# Designing a minibinder for a winged helix protein

The target is a winged helix DNA-binding domain-containing protein from Actinomycetes.

Target sequence: MKKAVKNYQTPHAERESENVAAAFDELIHSPNRLRICAALAAVAEIEFAELERSVGITTQLMSKQLKLLADAGYINMEKRPETIGRPRTWVSFTPAGRRAYSGHINALRAITGEM

Starting binder: MSEEKLKELKKYVWAIIAYWVMSVMHPGKGGKKYYKILKKVVKEALKKFKISYDELYGYAKLWGGLDEETEKEIKKALKKIKKESQ

Backbone model:
Amino acid sequence: MKKAVKNYQTPHAERESENVAAAFDELIHSPNRLRICAALAAVAEIEFAELERSVGITTQLMSKQLKLLADAGYINMEKRPETIGRPRTWVSFTPAGRRAYSGHINALRAITGEM
Amino acid sequence: MSEEKLKELKKYVWAIIAYWVMSVMHPGKGGKKYYKILKKVVKEALKKFKISYDELYGYAKLWGGLDEETEKEIKKALKKIKKESQ
Repeated sequence: MKKAVKNYQTPHAERESENVAAAFDELIHSPNRLRICAALAAVAEIEFAELERSVGITTQLMSKQLKLLADAGYINMEKRPETIGRPRTWVSFTPAGRRAYSGHINALRAITGEM
Repeated sequence: MSEEKLKELKKYVWAIIAYWVMSVMHPGKGGKKYYKILKKVVKEALKKFKISYDELYGYAKLWGGLDEETEKEIKKALKKIKKESQ
């Protein structure tokens, strides 16, 4: 199976994520887009159907959310040929998308941690 | 409630929705950490803005951009948090 490689980040990658400047991101803040980002943060890449299952929304709605994220430059979507069946789409964060998600999480921490 | 307080409450509502999402999307220790933060933020919002759980849910519906399924899930989550606080 070619979906996820690992369920955790290396210690170095975690430190880089913690050092991202806090920046509230309105595109990511949508509940469904936030669910997508949370799922993508846990993996290097994930196949579309598995991502859809993880987030729990319809195919049509998922495609719409992914297009918004892709148009912002936050995700890559790649169709890969299969030996059997139709090509499957694989989804992953771009570096900019992963950084934007981390910045958004850090902005939320500022709301709760500094009160 | 003043416009300034409503703007601030809106930020709390946004944070509550986001922490709930992260609590359900991250397995194991990650999800439990976010759930703990969620409970803290909910408690702070109720106290700071002097609102009930039902009112907080109402603001989540008003400002959260939620679909019907997510509204039901958040309502269940807030009821669970309320029971745990009693």

Every structure and binding effect described here is computed, not measured.

## The binder's flanking helices and loop

The first mutant changes binder tyrosine 34 to aspartate and lysine 40 to serine, and is expected to form a weaker complex than the starting design. Both positions lie in helix 2, where Tyr34 grazes target Arg109 and Lys40 grazes target Thr112. The mutant cannot be placed reliably on the target, and such light contacts do not explain the loss. The starting design remains the running best.

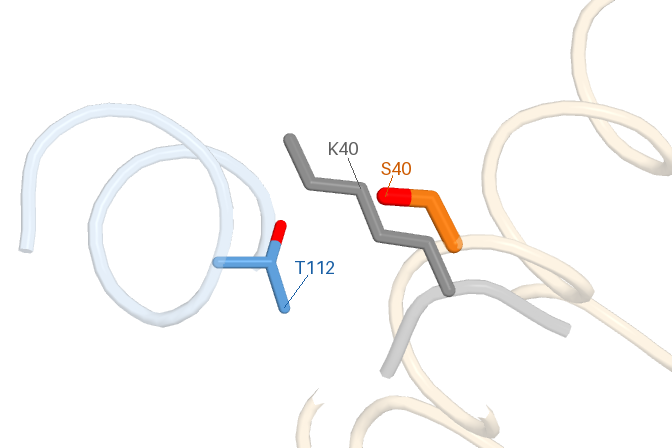
Binder lysine 40 to serine beside target Thr112, with the old side chain gray, the new one orange and the target blue. Here and below, any dashes link polar atoms that lie close in one sampled model; the description keeps to bonds found in a majority of the models.

Changing alanine 15 to phenylalanine together with tyrosine 34 to aspartate compromises predicted affinity. Binder Ala15, in helix 1, only just reaches target Leu108 and Ile111, and the mutant has no dependable pose. A ring may be too large here, but both mutants so far carry Asp34, so the blame cannot be assigned.

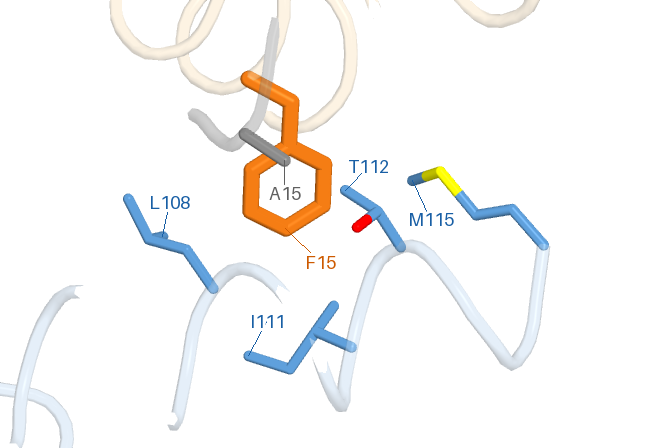
Binder alanine 15 to phenylalanine, with target Leu108, Ile111, Thr112 and Met115.

With glutamate 73 to lysine, modelled binding goes down. Binder Glu73, in helix 4, forms a salt bridge with target Arg35. The lysine's placement is uncertain, but reversing the charge probably turns an attraction into a repulsion.

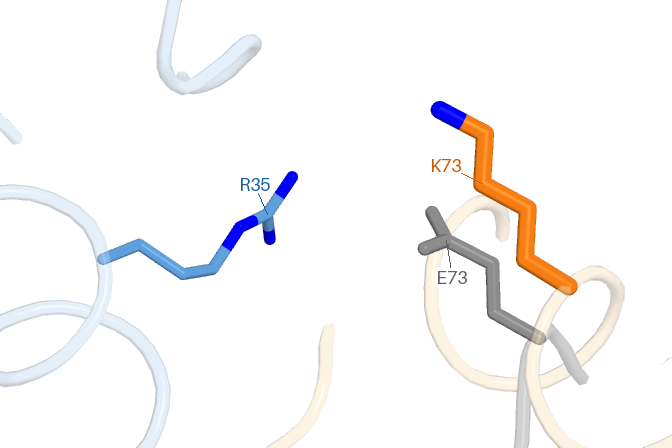
Binder glutamate 73 to lysine, with target Arg35.

Binding with glycine 65 to serine is predicted to hold. Either residue at this binder loop position brushes target Pro31, so a small side chain seems to fit without adding anything. The running best keeps glycine.

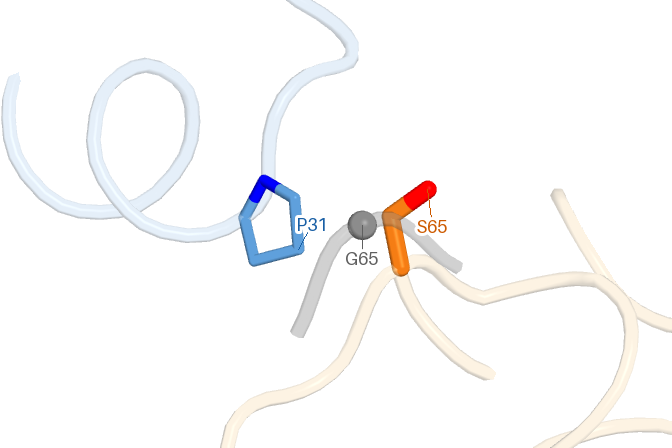
Binder glycine 65 to serine, with target Pro31.

## The hydrophobic face of helix 1 and its neighbours

When valine 21 to aspartate is introduced into the running best, predicted binding declines sharply. Binder Val21 rests against target Leu34 and Arg35, and no convincing complex emerges after the change. A nearby arginine might seem to invite an acid, but this site probably needs nonpolar packing: stripping water from a carboxylate to seat it beside leucine is costly.

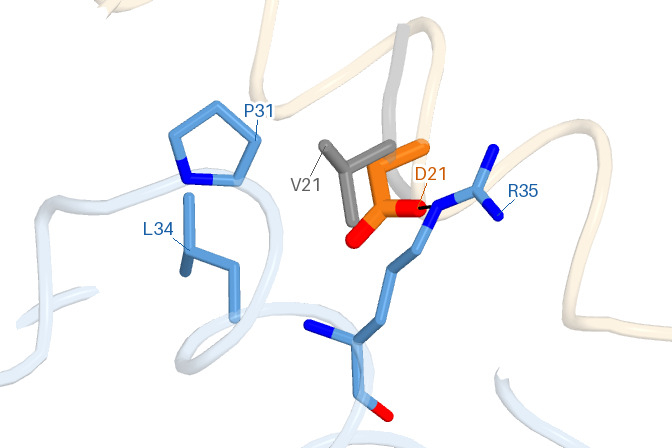
Binder valine 21 to aspartate, with target Pro31, Leu34 and Arg35.

A mutant combining tyrosine 19 to glutamine with valine 21 to isoleucine is judged worse than the running best in computed binding. Binder Tyr19 lies against target Leu108 and Thr112 and hydrogen-bonds to the latter, while binder Val21 meets target Leu34 and Arg35. The new contacts are unresolved. Losing the ring, crowding the valine's site, or both could be responsible.

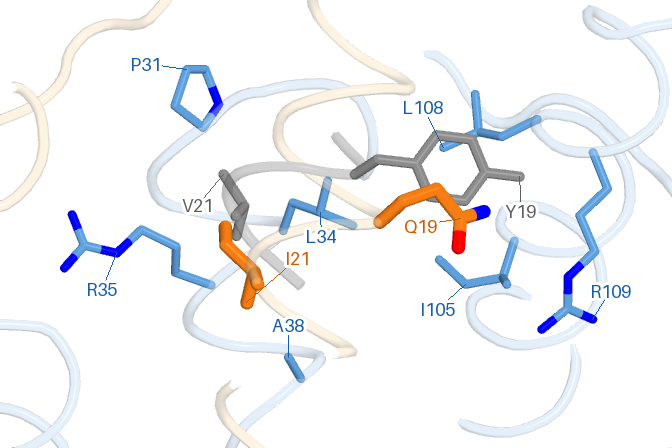
Binder valine 21 to isoleucine and tyrosine 19 to glutamine, with target residues including Leu34, Arg35, Leu108 and Arg109.

Isoleucine 37 to methionine is expected to leave the strength of the complex about unchanged. Binder Ile37, in helix 2, has no lasting contact with the target, whereas the longer methionine reaches target Arg109. An added contact need not be a gain, perhaps because holding a flexible side chain still has its own cost. The mutation is not kept.

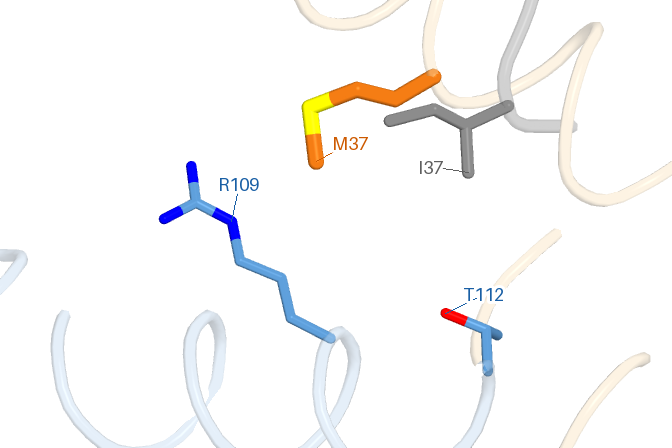
Binder isoleucine 37 to methionine, with target Arg109 and Thr112.

The tryptophan 14 to serine mutation boosts predicted affinity. Binder Trp14, in helix 1, packs against target Phe24 and His29. Serine gives up the phenylalanine but stays against the histidine and hydrogen-bonds to it. A small hydroxyl may suit that polar ring better than a bulky indole does. This mutant becomes the running best.

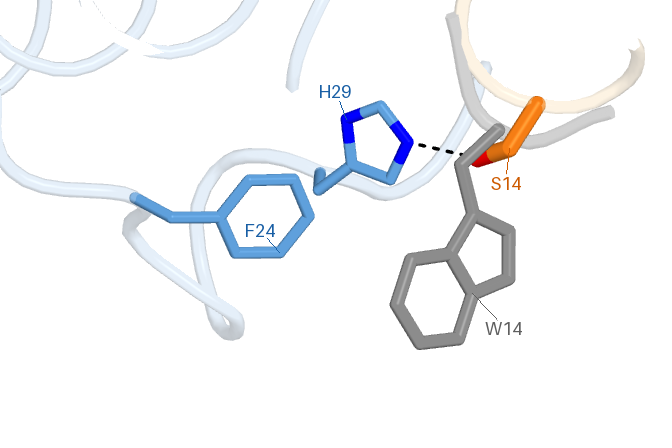
Binder tryptophan 14 to serine, with target Phe24 and His29.

With alanine 18 to valine, modelled binding goes down steeply. The methyl group of binder Ala18 sits against target Leu108, and the valine mutant finds no well-defined pose. The likely reading is that the helices approach too closely here to admit a branched side chain.

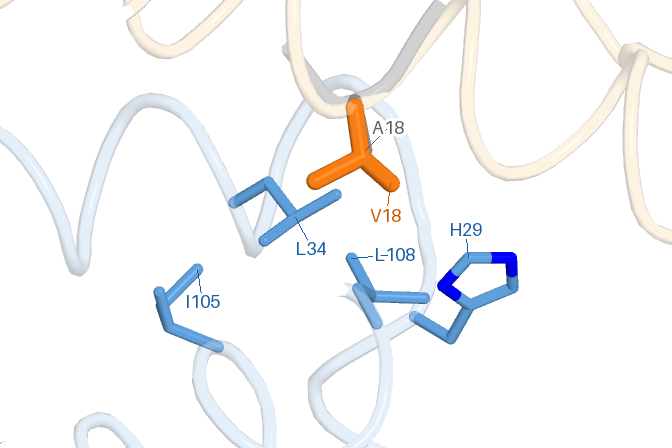
Binder alanine 18 to valine, with target His29, Leu34, Ile105 and Leu108.

Predicted binding with tyrosine 12 to phenylalanine and tyrosine 19 to glutamate worsens greatly. In the running best, binder Tyr12 leans on target Thr112, while binder Tyr19 touches target Leu108 and hydrogen-bonds to the backbone of target Arg109. The mutant's arrangement is uncertain. Replacing a ring with a charge beside leucine is the more drastic change, and both mutants lacking Tyr19 fare poorly, but neither isolates it.

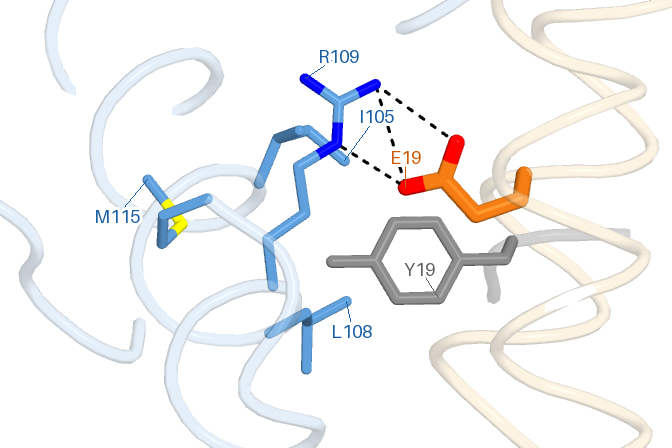
Binder tyrosine 19 to glutamate, with target Ile105, Leu108, Arg109 and Met115.

When methionine 25 to leucine enters the running best, computed binding declines sharply. Binder Met25, further along helix 1, nestles against target Arg35, Ala38 and Val55. Leucine is also hydrophobic and similar in size, yet yields no reliable complex, which suggests that shape matters here.

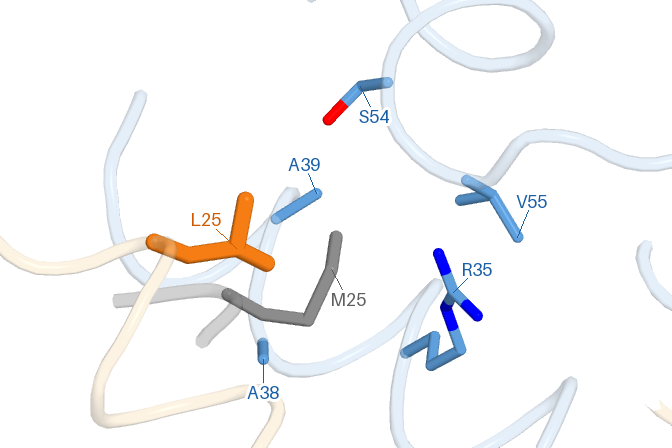
Binder methionine 25 to leucine, with target Arg35, Ala38, Ala39, Ser54 and Val55.

Set against the running best, the methionine 25 to valine mutant is predicted to bind far worse. Again, no clear pose shows what becomes of the methionine's contacts. Both replacements are branched and have less reach, so the site probably needs a long, slender chain that can bend into it.

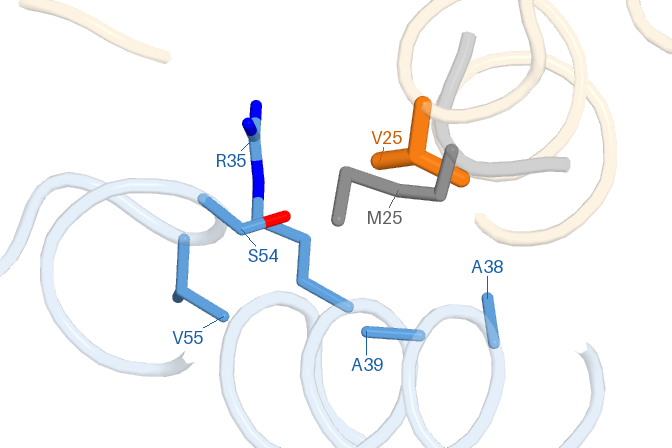
Binder methionine 25 to valine, with target Arg35, Ala38, Ala39, Ser54 and Val55.

## Around target Pro31 and Arg35

Isoleucine 17 to leucine is expected to weaken the complex. Binder Ile17, in helix 1, skims target Pro31, while leucine makes no persistent contact. Binder Met25 also loses touch with target Val55, so moving a single branch point may disturb packing two helical turns away.

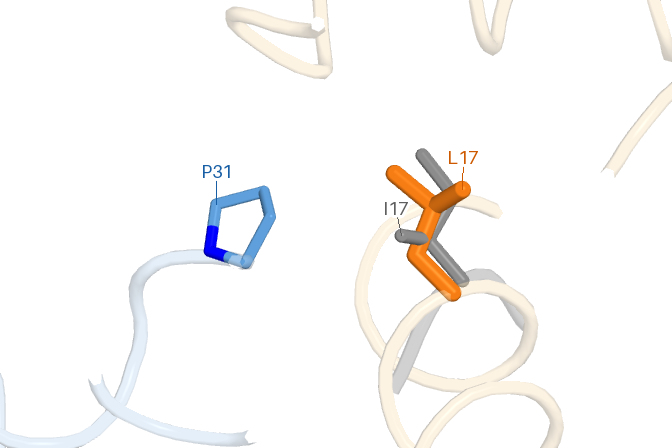
Binder isoleucine 17 to leucine, with target Pro31.

The glycine 64 to valine mutation severely compromises predicted affinity. Binder Gly64, at the end of helix 3, has only a glancing contact with target Pro31, and the mutant cannot be positioned with confidence. That contact alone does not explain so large a loss. Glycines at helix ends often adopt backbone angles that valine tolerates poorly, which may be the problem here.

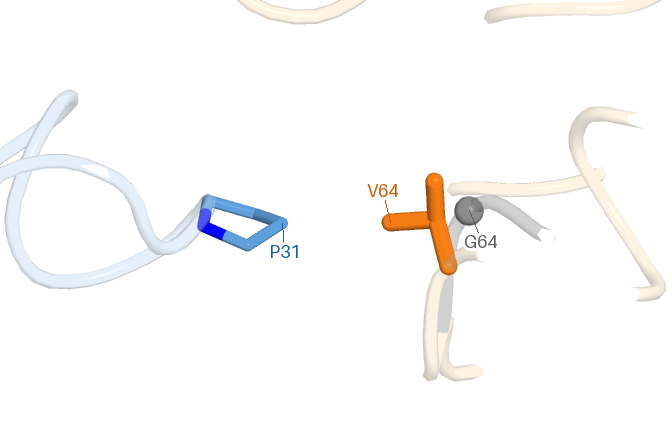
Binder glycine 64 to valine, with target Pro31.

With threonine 70 to aspartate, modelled binding goes up markedly. Binder Thr70, in helix 4, hydrogen-bonds to target Arg35, and aspartate turns this into a salt bridge. Elsewhere, binder Tyr12, Ser14 and Val21 gain packing against target Ile111, Phe24 and Pro31, respectively. Binder Ser14 loses a hydrogen bond to target His29, and binder Trp20 leaves target Arg35.

Charge pairing is the likeliest source of the gain, in keeping with the result at binder position 73. Compare aspartate at binder position 21: the same arginine seems to welcome an acid from helix 4, but not one that displaces hydrophobic packing. Asp70 joins Ser14 in the running best.

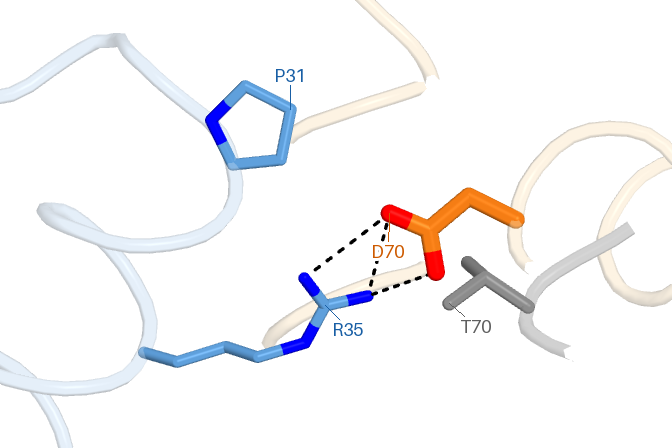
Binder threonine 70 to aspartate, with target Pro31 and Arg35.

## Along the target's Ile105 to Thr112 surface

Predicted binding with alanine 15 to glycine and lysine 33 to glutamine worsens greatly. Binder Gly15 keeps the alanine's faint contacts with target Leu108 and Thr112. In helix 2, glutamine removes a positive charge near target Arg109 but makes no stable contact itself. Binder Ile37 picks up target Glu114, while the packing just gained by binder Tyr12, Ser14 and Val21 disappears. Glycine may loosen helix 1 enough to outweigh any relief of repulsion, though the two mutations are not separated.

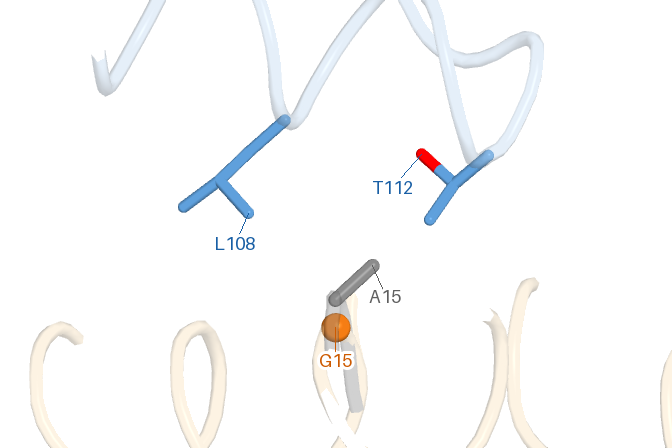
Binder alanine 15 to glycine, with target Leu108 and Thr112.

When lysine 11 to histidine is introduced into the running best, computed binding declines steeply. Both residues, early in binder helix 1, pack against target Ile111, but with histidine the neighbouring binder Tyr12 loses its hold on that isoleucine. The rigid ring may fit less easily than lysine's flexible chain, although the contacts hardly account for the size of the drop.

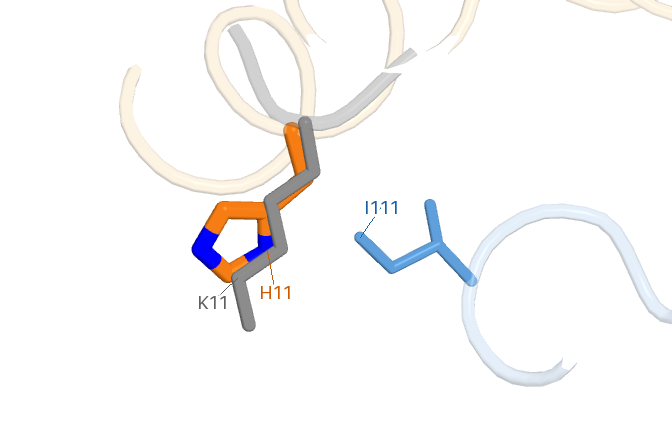
Binder lysine 11 to histidine, with target Ile111.

A mutant pairing lysine 11 to histidine with methionine 22 to phenylalanine is judged better than the running best in predicted binding. Binder Met22, in helix 1, touches target Ile105, whereas phenylalanine spans target Ile105 and Leu34. The binder shifts, and its His11 now lies against target Phe24 instead of Ile111.

In this pose, binder Ile17 settles on target Pro31, binder Tyr19 hydrogen-bonds to target Thr112, and binder Ser14 trades a backbone hydrogen bond with target His29 for a side-chain one. Binder Val21 leaves target Arg35, and binder Lys33 is no longer close to the like charge of target Arg109.

Because histidine alone does so poorly, the rescue can be credited to Phe22, whose ring probably fills hydrophobic space and reseats the helix. Whether it would do as well with binder Lys11 is untested. Both mutations are carried forward.

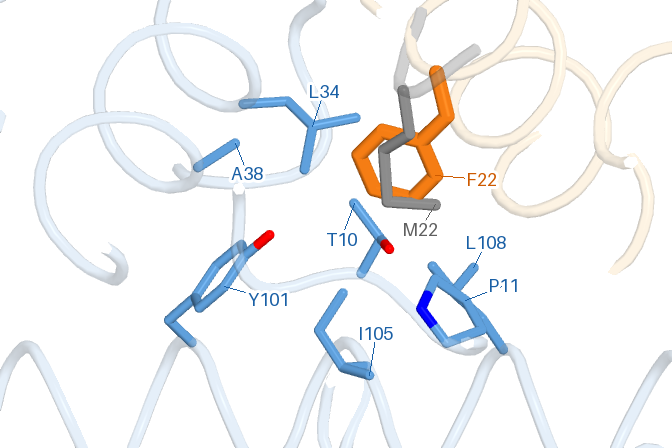
Binder methionine 22 to phenylalanine, with target residues including Leu34, Ala38, Tyr101, Ile105 and Leu108.

## The whole interface

The best design overall carries lysine 11 to histidine, tryptophan 14 to serine, methionine 22 to phenylalanine and threonine 70 to aspartate. It is predicted to bind far better than the starting design, with a confidently modelled interface.

Final binder: MSEEKLKELKHYVSAIIAYWVFSVMHPGKGGKKYYKILKKVVKEALKKFKISYDELYGYAKLWGGLDEEDEKEIKKALKKIKKESQ

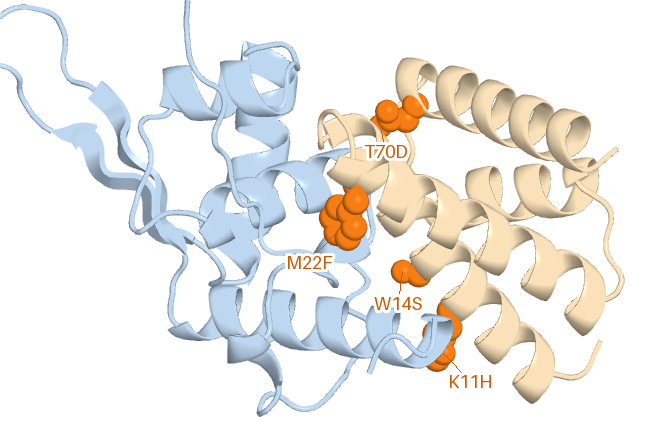
The whole final complex, with the target pale blue, the binder pale orange and side chains that differ from the start as orange spheres.

The predictions favor a binder whose helix 1 fits closely against the target's Pro31, Leu34, Ala38, Ile105 and Leu108. On the binder, that means a small alanine at 18, a nonpolar valine at 21, an aromatic ring at 22 and an unbranched methionine at 25, with isoleucine preferred to leucine at 17. Binder position 14 does better with a small hydrogen-bonding partner for target His29 than with tryptophan. Binder Tyr12, Ala15 and Tyr19 cover target Ile111 and Thr112 and seem worth keeping, though the evidence comes only from paired mutations.

Beside that helix, the predictions favor acids at binder positions 70 and 73, near target Arg35. Binder residues 63 to 67 complete the modelled interface, hydrogen-bonding to target His29, Ser30 and Asn32 and laying binder Leu66 against target Pro31.

The binder changes that the predictions discourage are branched side chains at 18 or 25, an acid at 21, a positive charge at 73, valine in place of Gly64, and histidine at 11 without phenylalanine at 22.